The target is the protein-export chaperone SecB from Phascolarctobacterium succinatutens.

Target sequence: MEIRGNSQSALRLKKIFFQDIHMENSGEKTKNVDDAQAGFRLEKPIIDEKSLKVGLRCKVEIEGVLYLQLLLIGEFEGENEEFLKRMVPNAIAIIFPYMRSQVTLMTAQPNLPPIVLPPINIKSFFQKKSTAPKRNGRLNYCFRNLSGQFLIMI

Starting minibinder sequence: DDEEYIEYMEEKAKKVMEENGEDSEEIKEIFEDMKEVFQELLRQGDEEAALDALFAIALFLQYLEEQAEQ

This is the structural model for those sequences.
């Protein structure tokens, strides 16, 4: 038995795939990547005995130019429901890099600046002195990008 | 600043626990587990994975907050 990552003794990733990818690209050029907004949303986790299914949604928008929405599904196996309930955040962390890679790939479009959207700036998410707009209440997954970086608002 | 992140996340978790009542102890245990994961990843020097762990916690807390509003 290994504690450090033996998927048979802990949380095992059994299947991962993008269930839905929808992209609309008008072909219009944008001179200002700061207009891009992105957000993330967790679907309701589903636990059935030894199985955990998590869904992560991502939306990226540049008004009038790009609309991108993805749904990433991760299916995991674990010892029991109590364990799986506790492991939901771990499951999200495991699948998140796949979403990051896919978003980067999809946003590398000829009509956009050559620099793809950066990884999420989690510091802005938690910082008291964020430069993001201050009017956000409780938003499901939309962020305002002020410096070419994603901002996650709670 | 790692301490600032943890303090902010503790405040968010506390609010979510108050909103979920009966599930508050389970949420507390989940948060404490993920805090240890984050700190361990930082100690290993894997900052990107540590930030992904923080983001995963944030998404989970956001989900719970949205469920409490329903």
């Amino acid at each position: 038995m290994e504690i450090r990552g033996n998927s048979q003794s802990a949380l095992r990733l059994k299947k991962i795939f993008f269930q839905d990818i929808h992209m609309e690209n008008s072909g219009e050029k944008t001179k200002n990547v700061d207009d891009a907004q992105a957000g993330f949303r967790l679907e309701k986790p589903i636990i059935d005995e030894k199985s955990l299914k998590v869904g992560l949604r991502c939306k990226v928008e540049i008004e009038g130019v790009l609309y991108l929405q993805l749904l990433l599904i991760g299916e995991f196996e674990g010892e029991n429901e109590e364990f799986l309930k506790r492991m939901v955040p771990n499951a999200i962390a495991i699948i998140f890099p796949y979403m990051r890679s896919q978003v980067t790939l999809m946003t590398a479009q000829p009509n956009l600046p050559p620099i793809v959207l950066p990884p999420i700036n989690i510091k802005s998410f938690f910082q008291k002195k964020s430069t993001a707009p201050k009017r956000n209440g409780r938003l499901n997954y939309c962020f305002r990008n002020l410096s070419g970086q994603f901002l996650i608002m709670i | 600043d790692d301490e600032e992140y943890i303090e902010y996340m503790e405040e968010k978790a506390k609010k979510v626990m108050e909103e979920n009542g009966e599930d508050s102890e389970e949420i507390k245990e989940i948060f404490e587990d993920m805090k240890e994961v984050f700190q361990e990843l930082l100690r290993q020097g894997d900052e990107e994975a540590a930030l992904d762990a923080l983001f995963a916690i944030a998404l989970f807390l956001q989900y719970l907050e949205e469920q409490a509003e329903q």

All structures and effects described here are computed predictions of the binding interface, not measurements.

The first variant changes binder isoleucine 30 to leucine and leucine 51 to isoleucine, and is predicted to bind worse than the starting design. Position 30, in helix 2, still rests on the target's Arg86 and Pro89, while Ile51 in helix 3 only grazes target Pro119. Elsewhere, binder Glu29 loses its salt bridge to target Arg86, and binder Ala58 leaves target Phe126. The starting design remains the running best.

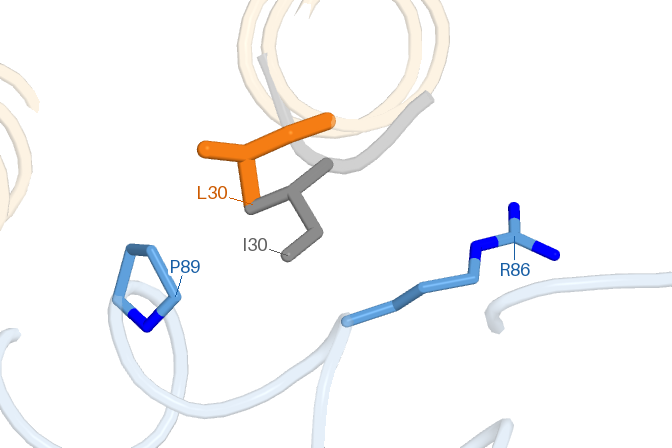
Isoleucine 30 to leucine beside target Arg86 and Pro89, with the old binder laid onto the new pose; old side chains are gray, new ones orange and target residues blue. The close-ups each come from a single predicted structure, whose polar contacts are dashed; the description keeps to bonds found in a majority of the models.

Swapping isoleucine 57 to leucine, in helix 3, gives a predicted gain. The isoleucine has no steady target contact, and the leucine merely brushes target Pro89, which explains little. Leucine generally suits helices better than the β-branched isoleucine, so it may steady this one. Leu57 is carried forward.

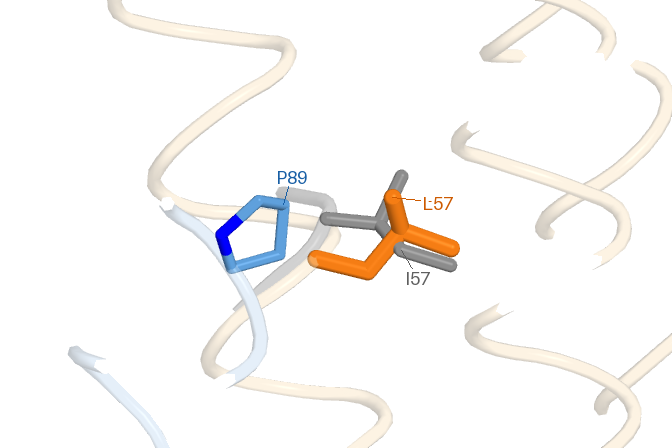
Isoleucine 57 to leucine, with target Pro89.

Next come tyrosine 8 to alanine, leucine 54 to alanine and alanine 56 to threonine. Computed binding goes down sharply. Binder positions 8 and 54 both give up packing on target Ile122, while Thr56 adds target Phe96 to its neighbors Ile92 and Ala93, and the pose shifts. Removing hydrophobic surface and crowding a small site could each contribute.

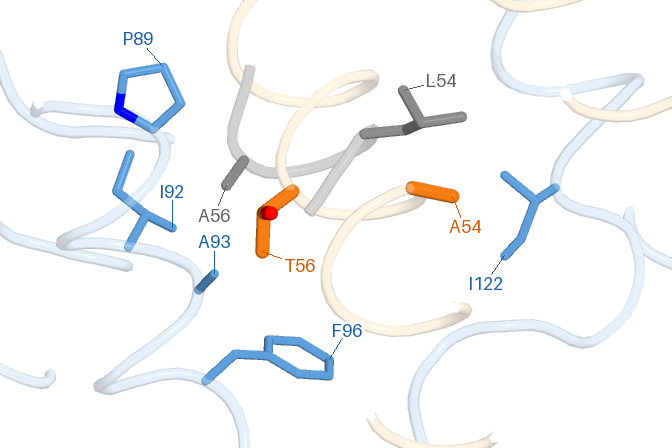
Alanine 56 to threonine and leucine 54 to alanine, with target Ile92, Ala93, Phe96 and Ile122.

Combining tyrosine 8 to tryptophan, methionine 9 to tyrosine and glutamate 66 to valine is computed to be unfavorable. In helix 1, Trp8 keeps target Phe126 but loses Ile122, and Tyr9 only skims those two residues, where methionine sat against Ile122. Position 66 has little contact either way. Larger rings do not buy more packing here.

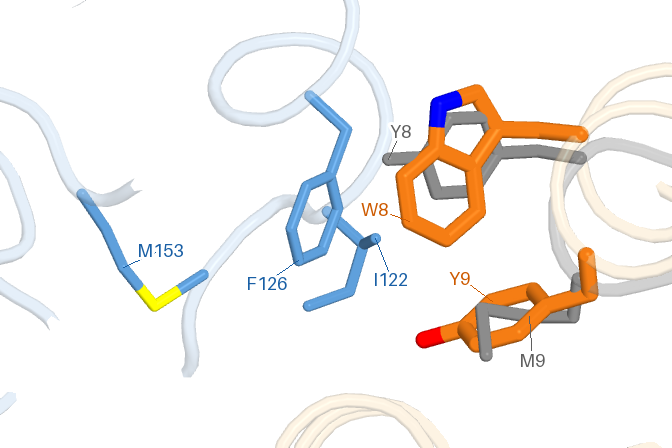
Tyrosine 8 to tryptophan and methionine 9 to tyrosine, with target Ile122, Phe126 and Met153.

With lysine 12 to tyrosine, glycine 21 to proline and aspartate 33 to asparagine, computed binding goes up. Tyr12 lays its ring against target Phe126, where lysine had no lasting contact. Asn33 trades a salt bridge with target Arg86 for a hydrogen bond to target Asn90. Pro21 lies in a loop without steady target contact and might stiffen it. Binder Leu59 also gains target Leu42, and binder Glu66 pairs with target Arg41. The credit cannot be divided, and all three swaps enter the running best.

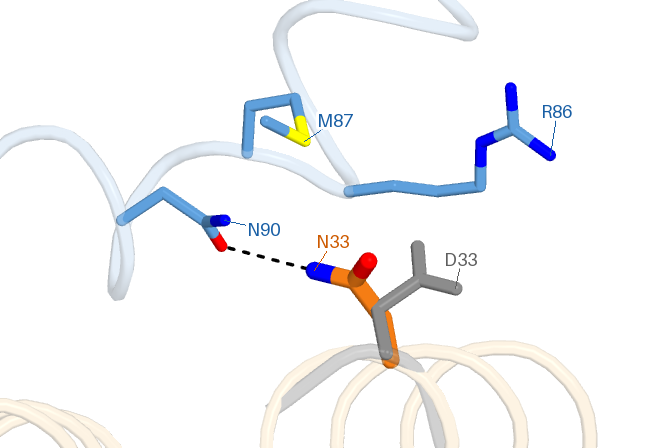
Aspartate 33 to asparagine, with target Arg86, Met87 and Asn90.

Glutamate 29 to aspartate, leucine 54 to phenylalanine and glutamate 66 to serine leave predicted binding about level. Asp29 forms a salt bridge with target Arg86, but Ser66 gives up the one with target Arg41, and Phe54 meets target Ile122 more loosely than leucine did. These effects may cancel, or each may be small. None of the swaps is kept.

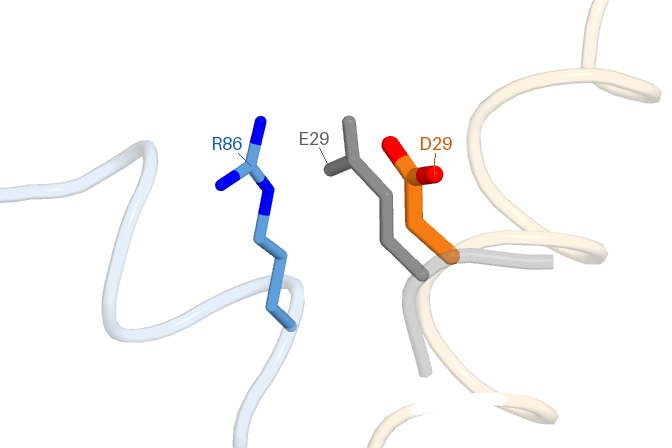
Glutamate 29 to aspartate, with target Arg86.

A variant carrying tyrosine 5 to glutamate, isoleucine 30 to valine and alanine 56 to leucine is predicted to bind far worse. Glu5 replaces ring packing on target Ile122 and Lys123 with hydrogen bonds to Asn121 and the Ile122 backbone. Such bonds often gain little, because water offers them too. Val30 keeps the same partners, while Leu56 reaches target Phe96 as threonine did. Both enlargements of binder Ala56 accompany large predicted losses, suggesting limited room, though neither is tested alone.

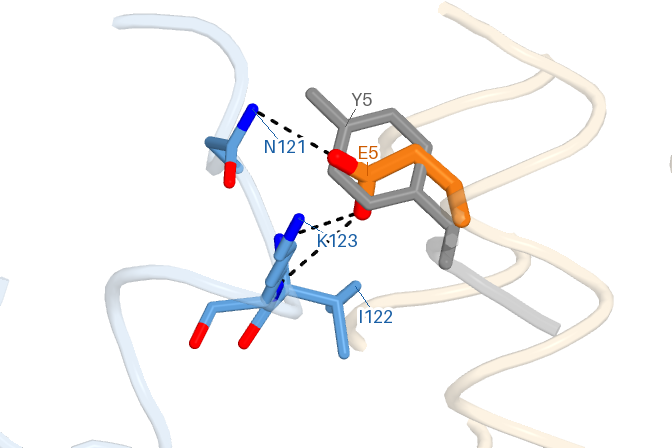
Tyrosine 5 to glutamate, with target Asn121, Ile122 and Lys123.

Changing tyrosine 12 to isoleucine, leucine 57 to methionine and glutamate 66 to phenylalanine brings a predicted loss. Ile12 no longer holds target Phe126, and Met57 stays at the fringe of target Pro89. Phe66 exchanges the salt bridge to target Arg41 for contact with Gly137, Arg138 and Asn140, a mostly polar patch that probably offers a ring little reward.

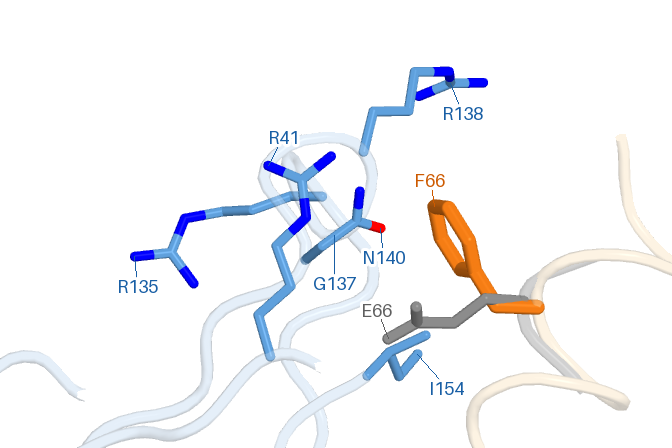
Glutamate 66 to phenylalanine, with target Arg41, Gly137, Arg138 and Asn140.

Shortening two acids, glutamate 29 to aspartate and glutamate 69 to aspartate, is computed to be roughly neutral. This time Asp29 only brushes target Arg86, so its earlier salt bridge looks unreliable. Position 69 has no steady partner in either form. Both swaps preserve charge at the margins, and the running best stands.

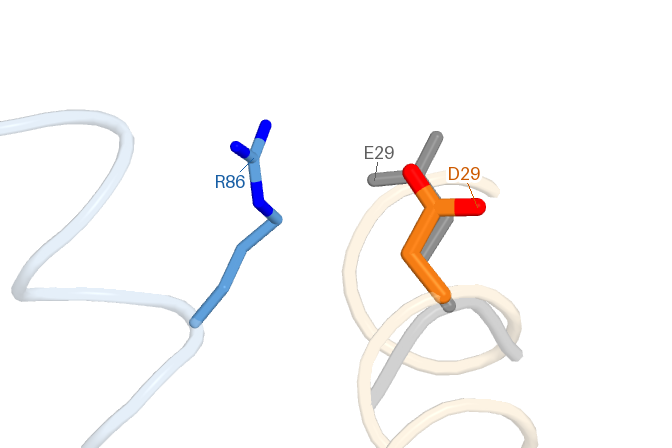
Glutamate 29 to aspartate, with target Arg86.

On its own, methionine 9 to tyrosine is predicted to bind worse. The methionine lies against target Phe126 in this comparison, whereas the tyrosine settles on Ile122. Farther away, binder Leu59 loses target Leu42, and binder Glu66 loses its pairing with target Arg41. A flexible side chain may fit here more easily than a rigid ring, in keeping with the earlier variant containing Tyr9.

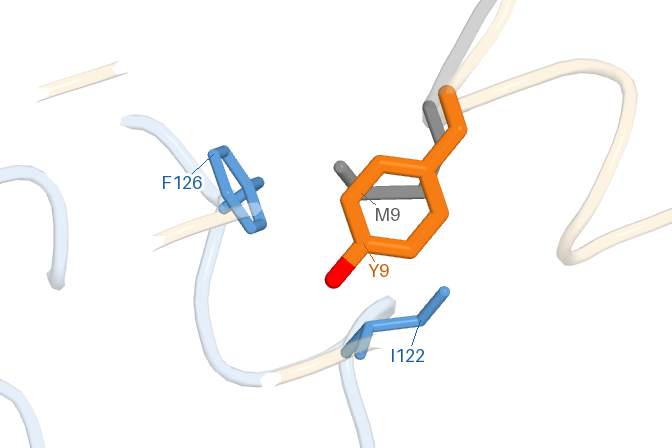
Methionine 9 to tyrosine, with target Ile122 and Phe126.

Pairing phenylalanine 55 to glycine with alanine 58 to leucine, both in helix 3, is computed to be favorable. Gly55 surrenders the ring's packing on target Phe40, Phe96 and Ile120. In exchange, Leu58 rests on target Ile122 and Phe125, where alanine had no steady contact, and binder Leu59 gains target Ile120. Positions 55 and 58 are about one helical turn apart, so removing bulk at one may let its neighbors seat better. The two swaps join the running best together, with neither isolated as the cause.

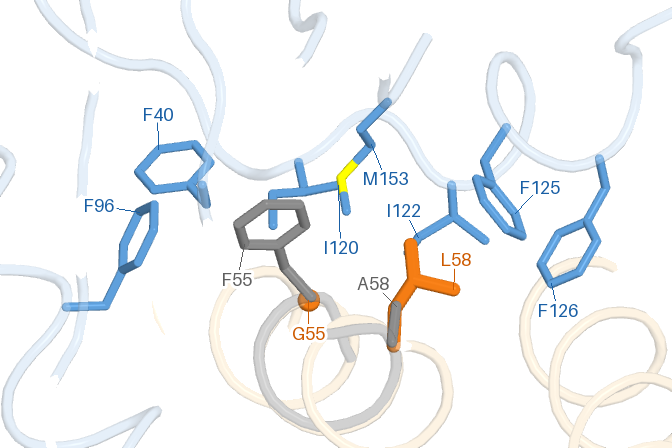
Phenylalanine 55 to glycine and alanine 58 to leucine, with target Phe40, Phe96, Ile120, Ile122 and Phe125.

Computed binding falls with tyrosine 8 to leucine, phenylalanine 60 to leucine and tyrosine 63 to asparagine. Both leucines keep their predecessors' partners, and Leu60 adds target Leu42. Asn63 hydrogen-bonds to the backbone of that same leucine but no longer covers target Lys44 and Pro45. Binder Glu29 also comes near the like-charged target Glu82. The smaller side chains may bury less surface than the three rings.

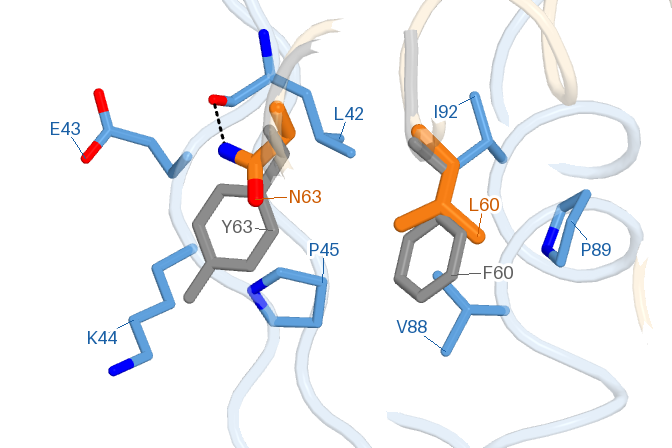
Phenylalanine 60 to leucine and tyrosine 63 to asparagine, with target Leu42, Lys44, Pro45, Val88 and Pro89.

Tyrosine 12 to methionine, aspartate 52 to valine and phenylalanine 60 to tryptophan produce a large predicted loss. Met12 lets go of target Phe125 and Phe126. Val52 touches target Ala93 and Phe96 but cannot form the aspartate's salt bridge with Arg100, and Trp60 finds no partners beyond target Val88 and Pro89. Binder Glu4 also loses its salt bridge to target Lys123. Lost ring packing and lost charge pairing may both matter.

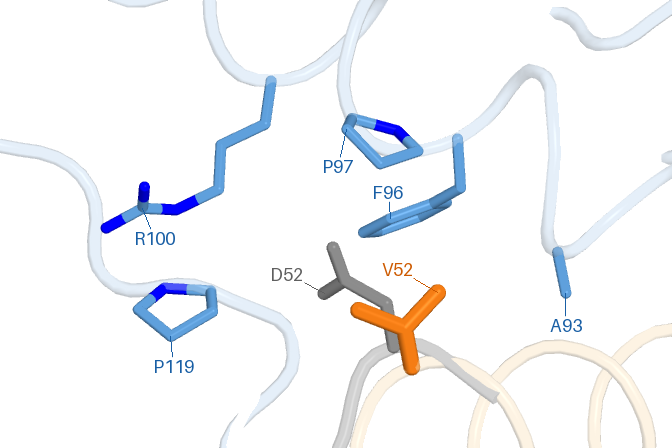
Aspartate 52 to valine, with target Ala93, Phe96 and Arg100.

After the single swap of leucine 59 to serine, computed binding drops steeply, and the variant cannot be placed on the target with confidence. The leucine sits against target Phe40, Leu42 and Ile120. A small polar serine would presumably leave this hydrophobic site unfilled, which points to Leu59 as an anchor.

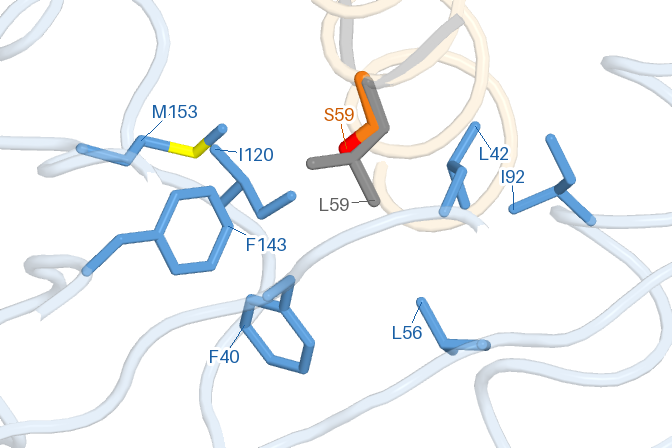
Leucine 59 to serine, laid onto the earlier design's pose, with target Phe40, Leu42 and Ile120.

The combination of glutamate 29 to leucine, leucine 51 to tryptophan and leucine 59 to phenylalanine is predicted to bind worse. Position 29 stays marginal, and Trp51 exchanges target Pro119 for Ile122. Phe59 keeps the target's Phe40 and Ile120 and reaches its Leu56 and Phe96, but loses Leu42. Binder Glu4 and Tyr8 both leave target Lys123, so the added bulk may disturb the seating of helix 1.

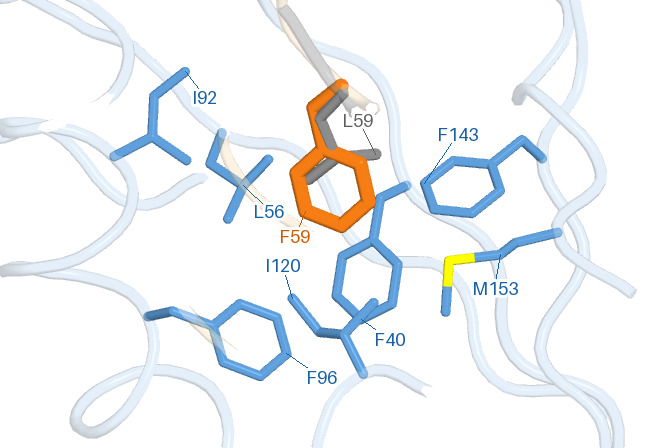
Leucine 59 to phenylalanine, with target Phe40, Leu56, Phe96 and Ile120.

Glutamate 4 to glutamine with leucine 58 to asparagine is computed to be unfavorable. The uncharged Gln4 loses the salt bridge to target Lys123 and lies on Phe126 instead. Asn58 abandons target Ile122 and Phe125 and only grazes Met153, as might be expected of a polar amide facing a greasy surface. Binder Met9 and Tyr12 also lose target Phe126.

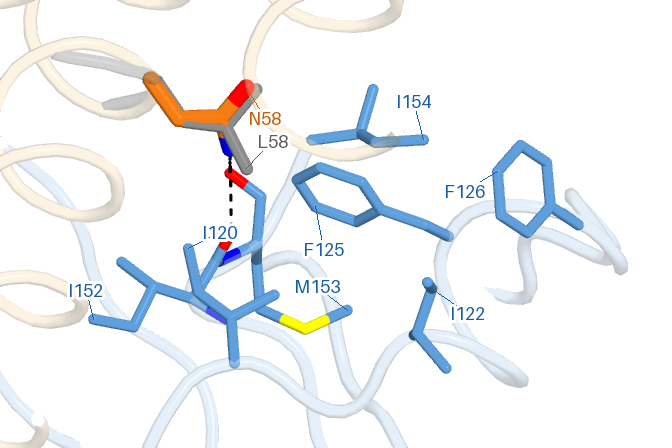
Leucine 58 to asparagine, with target Ile122, Phe125 and Met153.

For glutamate 48 to glutamine and leucine 57 to threonine, the result is a predicted loss. Gln48 still lies along target Arg100 but has no charge for a salt bridge. Thr57 touches target Pro89 as lightly as leucine does, so any cost there may come from its weaker preference for helices.

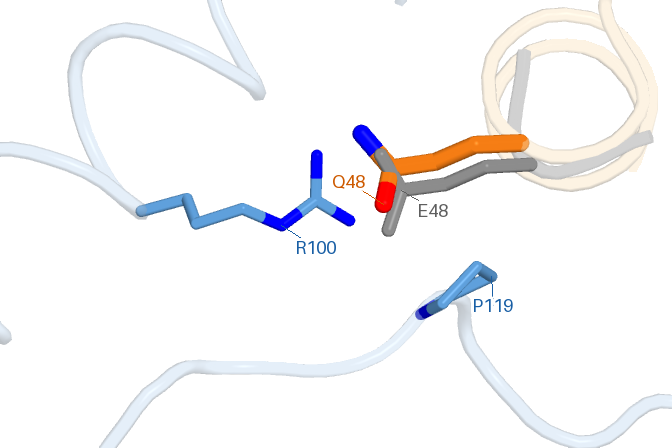
Glutamate 48 to glutamine, with target Arg100 and Pro119.

Another variant takes methionine 34 to arginine, glycine 55 to phenylalanine and leucine 57 to isoleucine, and is predicted to bind much worse. Arg34 keeps target Pro89 and Asn90 and hydrogen-bonds to the latter, while binder Asn33 loses its own bond to it. Ile57 presses on target Pro89, and Phe55 contacts target Phe40, Phe96, Pro118, Pro119 and Phe125. Yet the pose shifts, and binder Met9 leaves target Ile122 and Phe126. The restored ring may compete for space with binder Leu58, although two other swaps accompany it.

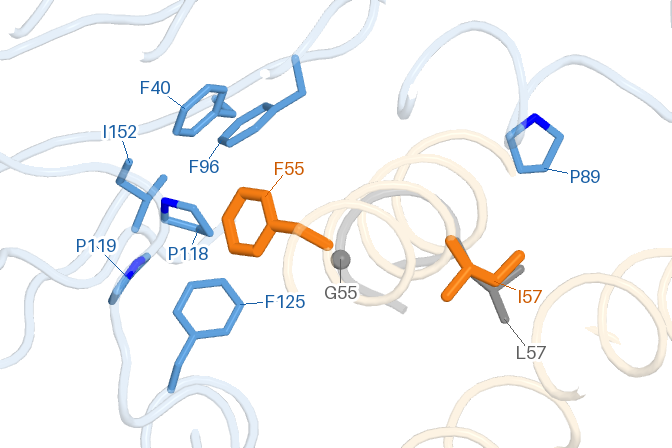
Glycine 55 to phenylalanine and leucine 57 to isoleucine, with target Phe40, Pro89, Phe96, Pro118, Pro119 and Phe125.

With glutamate 48 to aspartate, leucine 51 to phenylalanine and leucine 58 to tryptophan, computed binding goes down. The shorter Asp48 loses target Arg100 and rests on Pro119, which Phe51 vacates. Trp58 lies on target Ile152 instead of Ile122 and Phe125, perhaps because it is too large for the leucine's place. Binder Tyr8, Met9 and Tyr12 each lose a contact as well.

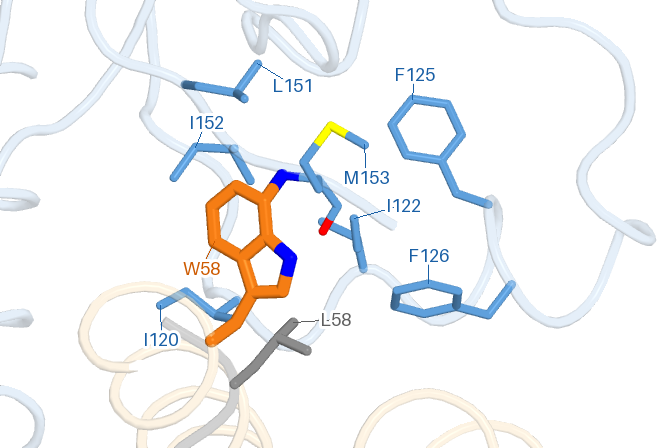
Leucine 58 to tryptophan, with target Ile122, Phe125 and Ile152.

The best design overall carries Tyr12, Pro21, Asn33, Gly55, Leu57 and Leu58. It is predicted to bind far better than the starting design, with a confidently modelled interface.

Final sequence: DDEEYIEYMEEYAKKVMEENPEDSEEIKEIFENMKEVFQELLRQGDEEAALDALGALLLFLQYLEEQAEQ

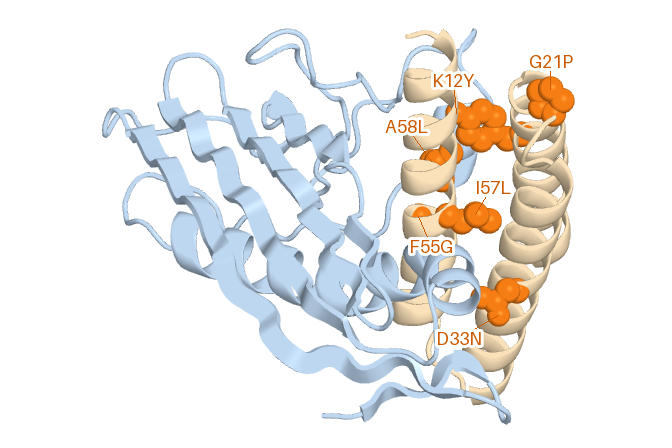
The final complex, with the target pale blue, the binder pale orange and side chains that differ from the start as orange spheres.

The predictions favor a binder that covers SecB's hydrophobic surface with side chains of well-matched size. The clearest requirement is at binder position 59, where leucine meets target Phe40, Leu42 and Ile120. Leucine at 58 is favored against target Ile122 and Phe125, together with glycine at 55 and a small alanine at 56. Leucine is preferred at 57 despite little contact. In helix 1, three tyrosines at 5, 8 and 12 and a flexible methionine at 9 cover target Ile122, Lys123, Phe125 and Phe126. Binder Ile30, Met34 and Phe60 gather around target Pro89, and binder Tyr63 covers target Leu42, Lys44 and Pro45.

Among polar contacts, the predictions favor acids at binder positions 48 and 52 for target Arg100 and at 4 for target Lys123, with binder Asn33 bonding to target Asn90. They disfavor serine at 59 and tyrosine at 9, each tested alone. Less certainly, since these swaps come in groups, they advise against enlarging position 56, placing a polar or very bulky residue at 58, restoring the ring at 55 beside Leu58, stripping the helix 1 tyrosines, or neutralizing the paired acids.